Mutating a minibinder against an HTH crp-type domain-containing protein

The target is an HTH crp-type domain-containing protein from Streptomycetaceae.

Target sequence: MSSSYVPGPPTEAPVTISRDVLRLLALVDVSTAGRRVLDQLLYLSDPETGTAEISQNEMARELGASKPTVNRGFKELRECGLAWGLEDGRYQLHPLLTGGAVSSPMAVPEIKAANPESFTEQRRARFAAQVANLSATG

Starting binder sequence: MPVRLIVYIRAERPEDGETEDYEFSATFADEDAAEAAVAQANADAGEDPDEAWDKLLLSLDPALTDQIDWDNVDYFPRRLEIRPA

Modelled complex:
């Protein structure tokens, strides 16, 4: 039996995300690790610039995840267009997530979405195929 | 007979494409044990099947995961082999 959690009153300003963005986020091809990294980046983000300062080692500690897992999460966010690195330990979030805040002028980047019906099975099949392919070339 | 499971990864800097290769490896009692370690990484990934590679690397060489400059790279598995130890 798990204990319940009752949060105290909020002490920080909310992060606001539109319904359209939430629907899009449900369809992007990112793992649980990628979503947890994204949530933490949103929490850390500077509302003036849309950037978050955190190293991947610090993110691993914050999420209780391994460094390779966090690295893959960051890679997934960059590949789908939701967040990308600017320099060591500093990341830009997509302007749709930040309400338009960016560290420098940019064109609105494209965000890539996935087909939800085959999402998990495609990922499992991908690992098995990758193991077979990498073993066969050896 | 004892075997060595080796996973070769490439760490690539996204901004300029420069790369560095790493070998994650461990010795197992036999080929079945090494294959079981791969299967265990898949099982440990749970609902995030892409985490299977992450789990495998950590199980093979946790010390090496501390040496990679994760902030500046993306990693890719390149090759997996099982060979006599």
């Amino acid at each position: 039996m798990s204990s319940s959690y009752v949060p105290g009153p909020p002490t920080e300003a909310p992060v606001t995300i539109s319904r359209d963005v939430l629907r899009l986020l449900a369809l992007v091809d990112v793992s649980t690790a990628g979503r947890r990294v994204l949530d933490q980046l949103l929490y850390l983000s500077d509302p003036e610039t849309g950037t978050a300062e955190i190293s991947q080692n610090e993110m691993a500690r914050e999420l209780g995840a391994s460094k390779p897992t966090v690295n893959r999460g960051f890679k997934e966010l960059r590949e789908c267009g939701l967040a990308w690195g600017l320099e060591d330990g500093r990341y830009q979030l997509h302007p749709l997530l930040t309400g338009g805040a960016v560290s420098s002028p940019m064109a609105v980047p494209e965000i890539k979405a996935a087909n939800p019906e085959s999402f998990t099975e495609q990922r499992r099949a991908r690992f098995a195929a990758q193991v077979a392919n990498l073993s066969a070339t050896g | 007979m004892p075997v060595r499971l080796i996973v070769y990864i490439r760490a690539e800097r996204p901004e300029d494409g420069e790369t560095e290769d790493y070998e994650f490896s461990a010795t197992f009692a036999d080929e079945d044990a090494a294959e079981a370690a791969v299967a265990q990484a898949n099982a440990d990934a749970g609902e995030d099947p892409d985490e299977a590679w992450d789990k495998l690397l950590l199980s093979l060489d946790p010390a090496l995961t501390d040496q990679i400059d994760w902030d500046n790279v993306d990693y890719f598995p390149r090759r997996l082999e099982i060979r006599p130890a």

All structures and binding effects described here, however plausible, are computed predictions rather than measurements.

1. Q: What does Asn42Tyr+Asp71Gln do to the starting binder? A: The design comes out behind in the prediction. In the parent sequence, Asn42 in the first helix rests against target Phe127, while loop residue Asp71 hydrogen-bonds to target Tyr91 and the backbone of Gln56. Both replacements are larger, and glutamine removes a charge. The variant cannot be placed reliably on the target, and either mutation could be responsible.

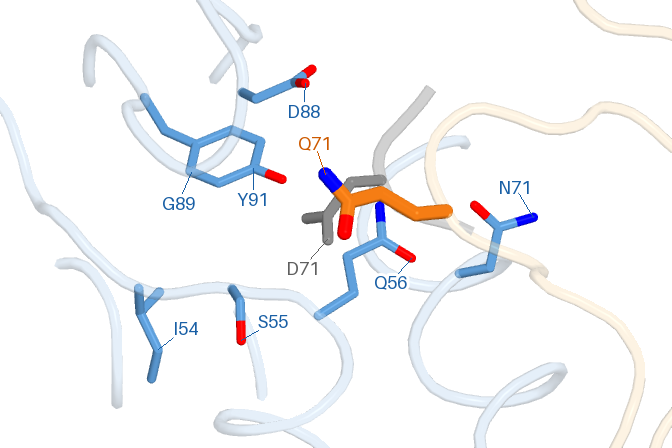
Asp71Gln near target Ser55, Gln56 and Tyr91, with the old side chain gray, the new one orange and target residues blue. The close-ups each come from a single predicted structure, whose polar contacts are dashed; the description keeps to bonds found in a majority of the models.

2. Q: How does Asp71His fare on its own? A: It is computed to be unfavorable, so the starting sequence stays. No dependable binding arrangement emerges. A likely reason is that the histidine ring cannot reproduce the hydrogen bonds that the compact carboxylate accepts from target Gln56 and Tyr91.

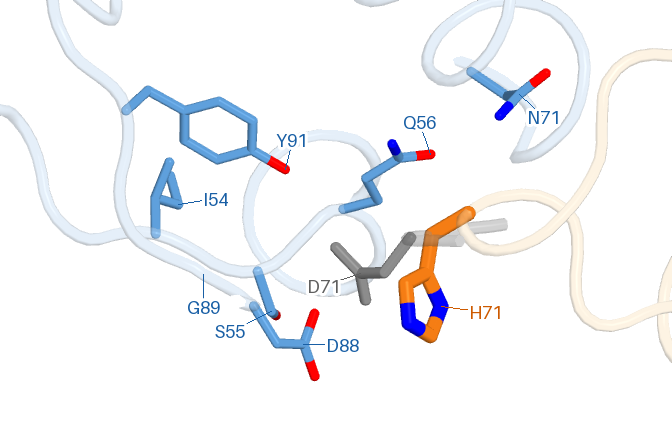
Asp71His beside target Ser55, Gln56 and Tyr91.

3. Q: What follows from Asp50Lys+Trp70His? A: The prediction puts this pair behind the parent sequence, with an uncertain placement. Binder Asp50, in the second helix, forms salt bridges with target Arg123 and Arg126, which could repel a lysine. In the binder loop, histidine offers less surface than Trp70 to target Gln56, Lys67, Pro68 and Asn71. The two effects cannot be separated.

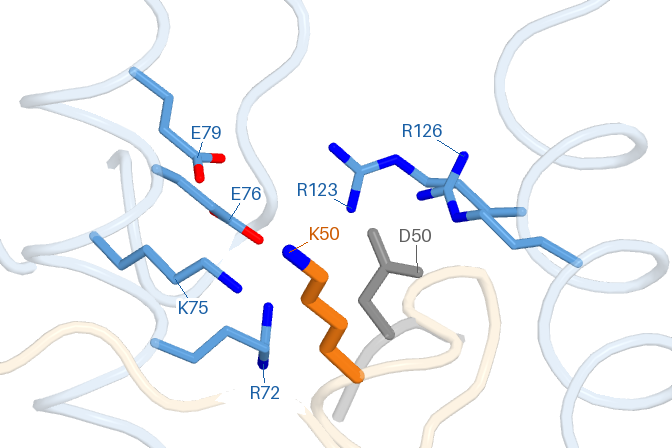
Asp50Lys laid onto the parent's pose, near target Arg72, Arg123 and Arg126.

4. Q: What is the effect of Leu58Glu in the binder's second helix? A: It is computed to be strongly favorable and becomes the parent sequence. Leucine only grazes target Ser66, whereas glutamate settles against it. A polar, acidic side chain plausibly suits this serine and the neighboring target Lys67 better. The gain comes even though binder Val38 loosens from target Phe127, and binder Asp48 from target Thr32 and Ala33.

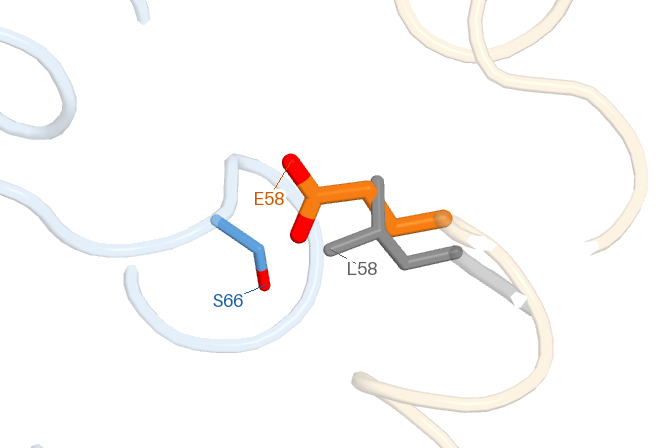
Leu58Glu next to target Ser66.

5. Q: Where does Asp71Thr+Arg78His stand? A: It comes out far behind in the prediction and has no reliable bound structure. Binder Arg78, in the third strand, makes no lasting target contact. Suspicion therefore falls on trading Asp71, with its hydrogen bonds to target Gln56 and Tyr91, for a neutral, branched threonine, though the pair does not prove it.

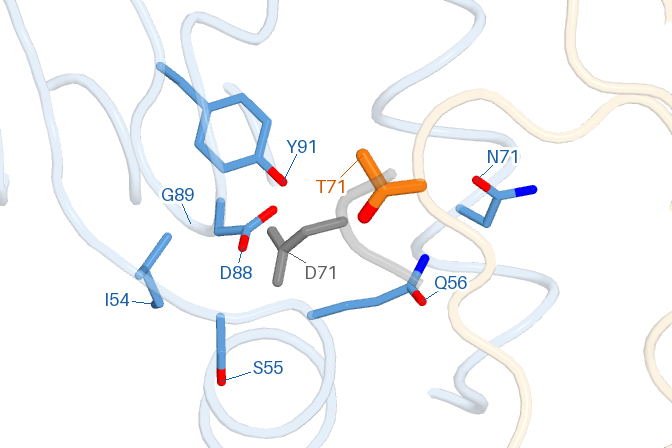
Asp71Thr with target Gln56, Asp88 and Tyr91.

6. Q: What happens with Thr65Tyr in the binder's third helix? A: The mutation is computed to be strongly unfavorable. Threonine sits against target Pro68, and there may be no room for an aromatic ring. Crowding remains an inference, because the variant's position on the target is unresolved.

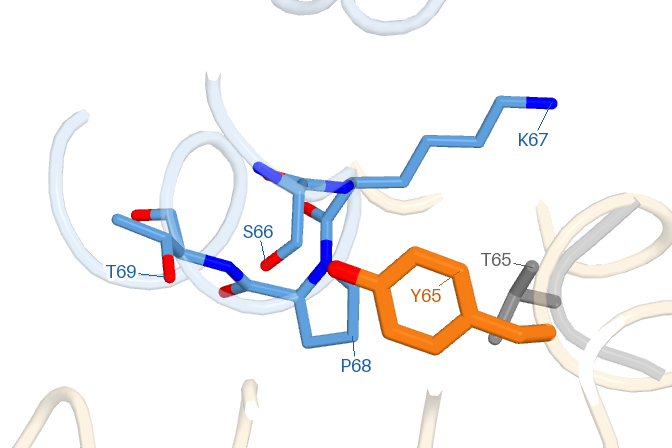
Thr65Tyr laid onto the parent's pose, beside target Lys67 and Pro68.

7. Q: How does Trp70Tyr compare with the parent sequence? A: It comes out behind in the prediction. Tyrosine keeps the backbone hydrogen bonds to target Gln56 and Asn71, but loses tryptophan's contact with target Pro68. Binder Leu57 also leaves that proline, and binder Asp50 loses its salt bridge to target Arg126. The larger indole appears to fit this surface better.

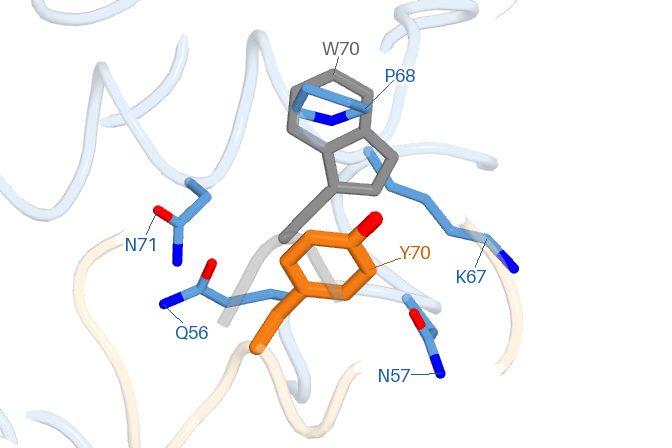
Trp70Tyr among target Gln56, Lys67, Pro68 and Asn71.

8. Q: What does Glu58His+Asp71Met do? A: The predicted effect is strongly unfavorable, and no trustworthy complex emerges. The binder gives up both the glutamate against target Ser66 and the aspartate bonded to target Gln56 and Tyr91. Methionine is a poor hydrogen-bond acceptor, but the loss of either acid could matter.

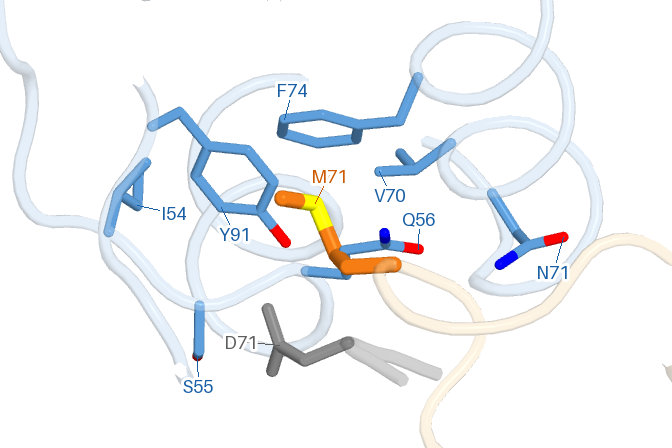
Asp71Met laid onto the parent's pose, near target Gln56, Phe74 and Tyr91.

9. Q: And Asn42Ile+Asp71Gln? A: This design falls far behind in the prediction, leaving its contacts uncertain. Binder Asn42 now only brushes target Phe127, so it has little direct contact to lose. Glutamine at binder position 71 can form hydrogen bonds, but its extra length and missing charge may suit target Gln56 and Tyr91 poorly. Neither mutation is tested alone.

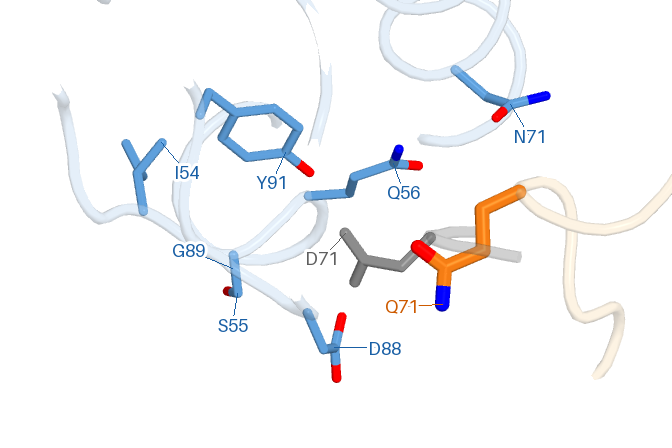
Asp71Gln alongside target Ser55, Gln56 and Tyr91.

10. Q: What comes of Lys55Asn+Thr65Gly? A: The pair comes out ahead in the prediction and is carried forward with Glu58. Neither lysine nor asparagine at position 55, in the binder's second helix, holds a steady target contact here. Gly65 gives up threonine's contact with target Pro68 and just skims target Lys67. The contacts do not explain the gain, although limited room at position 65 would fit both this result and Thr65Tyr.

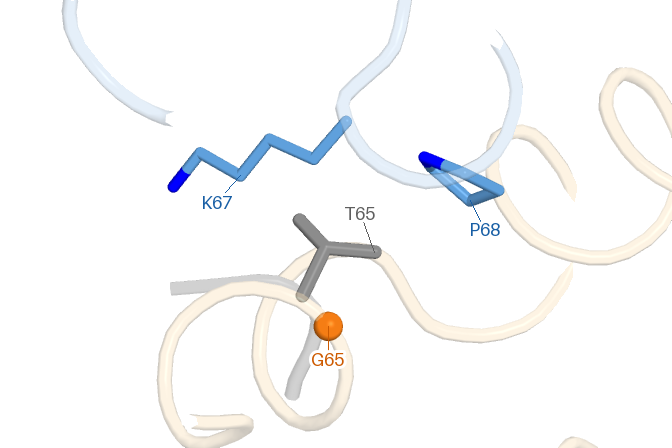
Thr65Gly beside target Lys67 and Pro68.

11. Q: What does Trp70Tyr do in this new parent sequence? A: Here it is computed to be strongly unfavorable. Tyrosine retains the backbone hydrogen bonds and touches the same target residues as tryptophan, including Pro68. The contacts thus leave the drop unexplained, and losing that proline contact cannot be the general reason tyrosine trails.

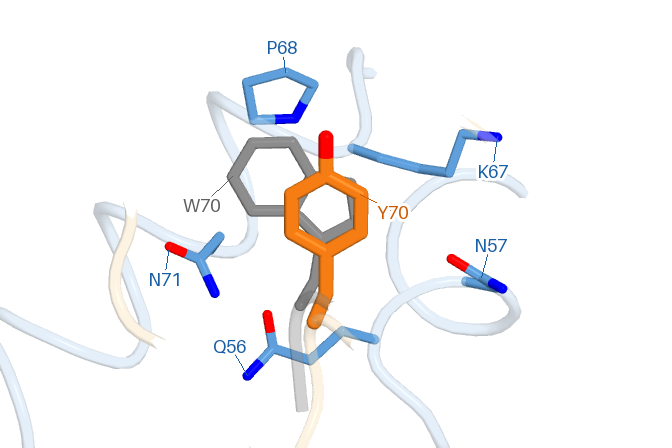
Trp70Tyr with target Gln56, Lys67, Pro68 and Asn71.

12. Q: How does the binder respond to Asp71Asn+Asp74Asn? A: Swapping these acids for amides is computed to be unfavorable. Binder residue 71 keeps its hydrogen bond to the target Gln56 backbone but switches from target Tyr91 to Asp88, which loses its bond to binder Asn72. In the third strand, residue 74 still lies against target Lys75 but forfeits the salt bridge to target Arg78. Since size hardly changes, charge and hydrogen-bonding pattern probably matter.

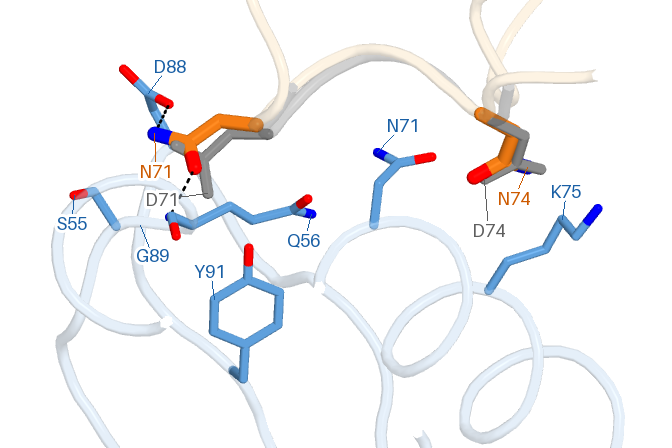
Asp71Asn+Asp74Asn near target Gln56, Lys75, Asp88 and Tyr91.

13. Q: What is the result of Val38Leu+Asp54Pro? A: The prediction places it far behind. Binder position 38, in the first helix, stays marginal to target Phe127 and Val131. Pro54 still meets target Pro68 and Thr69, but lacks aspartate's hydrogen bond to Thr69 and salt bridge to target Arg72. Proline may also distort the second helix. Elsewhere, binder Pro14 slips from target Arg78, and added contacts by binder Trp53 do not compensate.

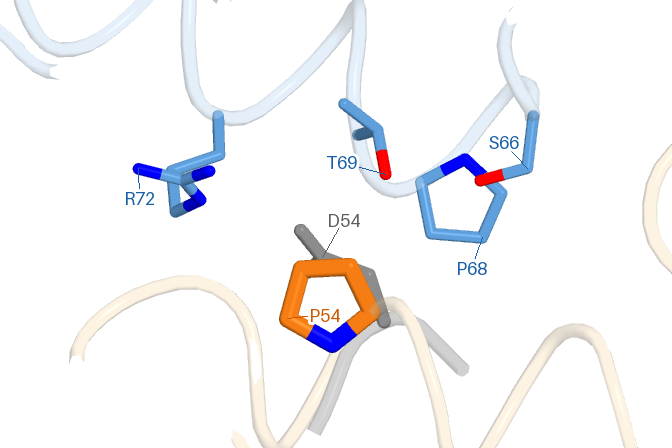
Asp54Pro facing target Pro68, Thr69 and Arg72.

14. Q: Where does Trp53Tyr+Leu80Met land? A: It comes out about level in the prediction and is not kept. Binder Trp53, in the second helix, touches target Phe127 and Gln130, while Leu80, in the third strand, meets target Gln130 and Leu134. Neither replacement keeps a steady contact. Binder Glu58 gains a salt bridge and a hydrogen bond to target Lys67, which may offset the losses.

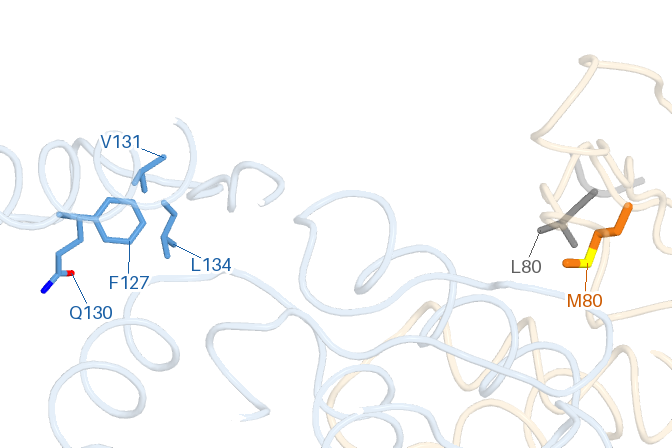
Leu80Met near target Phe127, Gln130 and Leu134.

15. Q: What about Asp50Glu+Leu80Ser? A: The computed effect is roughly neutral, so the parent sequence stays. Binder Glu50 forms a salt bridge with target Arg72 in place of those with Arg123 and Arg126, and remains near the like-charged target Glu76. Ser80 loses leucine's contacts, while binder Glu58 again pairs with target Lys67. Leu80 appears dispensable in these combinations.

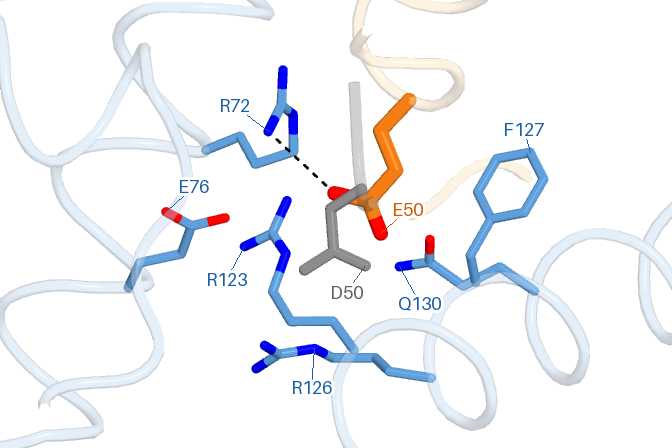
Asp50Glu among target Arg72, Glu76, Arg123 and Arg126.

16. Q: How does Pro14Ile+Asp50Leu fare? A: It is computed to be favorable and becomes the parent sequence. In a binder loop, Ile14 lies against target Arg78, as proline does. Leu50 gives up the salt bridges to target Arg123 and Arg126, leans on target Arg72 and Gln130, and removes a negative charge near target Glu76. The binder shifts, bringing its Pro49 against target Phe127 and its Trp53 against target Leu134. Added nonpolar contact and reduced repulsion may help, but neither mutation can be credited alone.

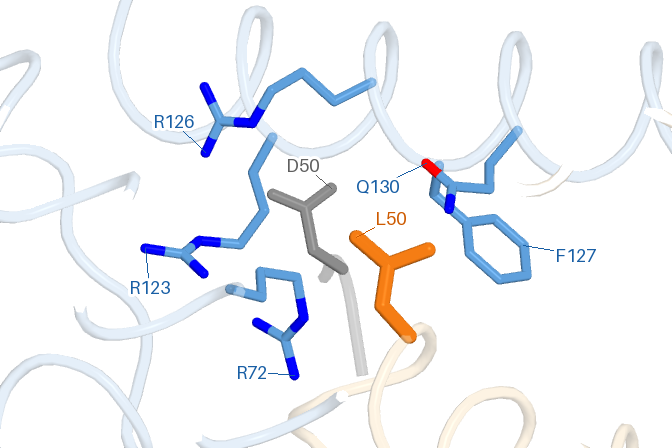
Asp50Leu among target Arg72, Arg123, Phe127 and Gln130.

17. Q: What follows from Asp66Gly+Asp71Tyr? A: The design comes out far behind in the prediction, without a settled placement. Glycine removes the salt bridge from binder Asp66 to target Lys67 and may loosen the third helix. Tyrosine puts a bulky ring where aspartate bonds to target Gln56 and Tyr91. Either could be costly.

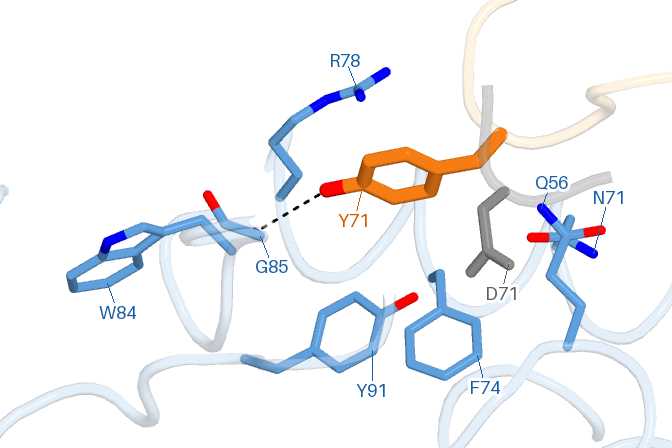
Asp71Tyr with target Gln56, Asn71, Phe74 and Tyr91.

18. Q: What does Trp70Tyr+Asp71Tyr do? A: It is computed to be strongly unfavorable, and its new contacts cannot be assigned reliably. The binder loop loses both the indole against target Lys67 and Pro68 and the carboxylate bonded to target Tyr91. The result agrees with the earlier mutations at both positions.

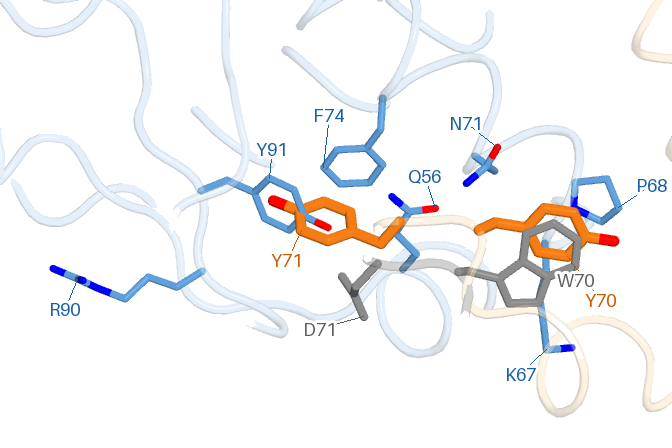
Trp70Tyr+Asp71Tyr laid onto the parent's pose, near target Gln56, Lys67, Pro68 and Tyr91.

The best sequence overall is design 16, which carries Pro14Ile+Asp50Leu+Lys55Asn+Leu58Glu+Thr65Gly. It comes out far ahead of the start in the prediction, with a confidently modelled interface.

Final binder sequence: MPVRLIVYIRAERIEDGETEDYEFSATFADEDAAEAAVAQANADAGEDPLEAWDNLLESLDPALGDQIDWDNVDYFPRRLEIRPA

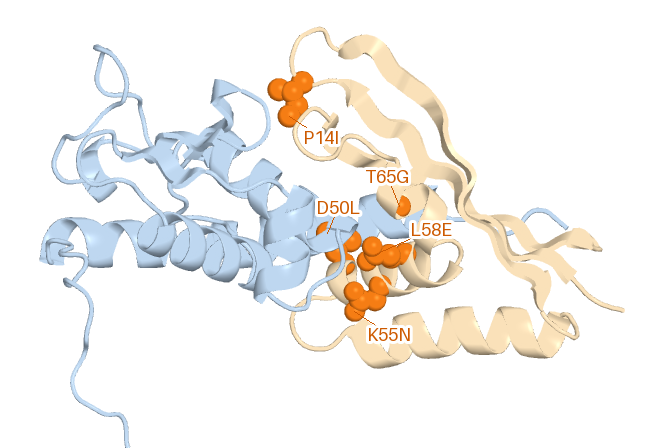
The whole final complex, with the target pale blue, the binder pale orange and side chains that differ from the start as orange spheres.

Against this target, the predictions favor a binder loop with tryptophan at 70, covering target Gln56, Lys67, Pro68 and Asn71, and aspartate at 71, hydrogen-bonded to target Gln56 and Tyr91. Every design that replaces either comes out behind. They also favor acids facing the target's basic residues: binder Glu58 and Asp66 at Lys67, Asp54 at Arg72, and Asp74 at Arg78. Of these, only Glu58 is supported by a single mutation.

Binder position 50 need not be acidic, as leucine there is favored together with isoleucine at 14. Glycine at 65 is likewise favored together with asparagine at 55, which hydrogen-bonds to target Ser66 in the final model. Binder positions 53 and 80 appear more tolerant. The predictions argue against a bulky ring at 65 and, less directly, against proline at 54 or a positive charge at 50.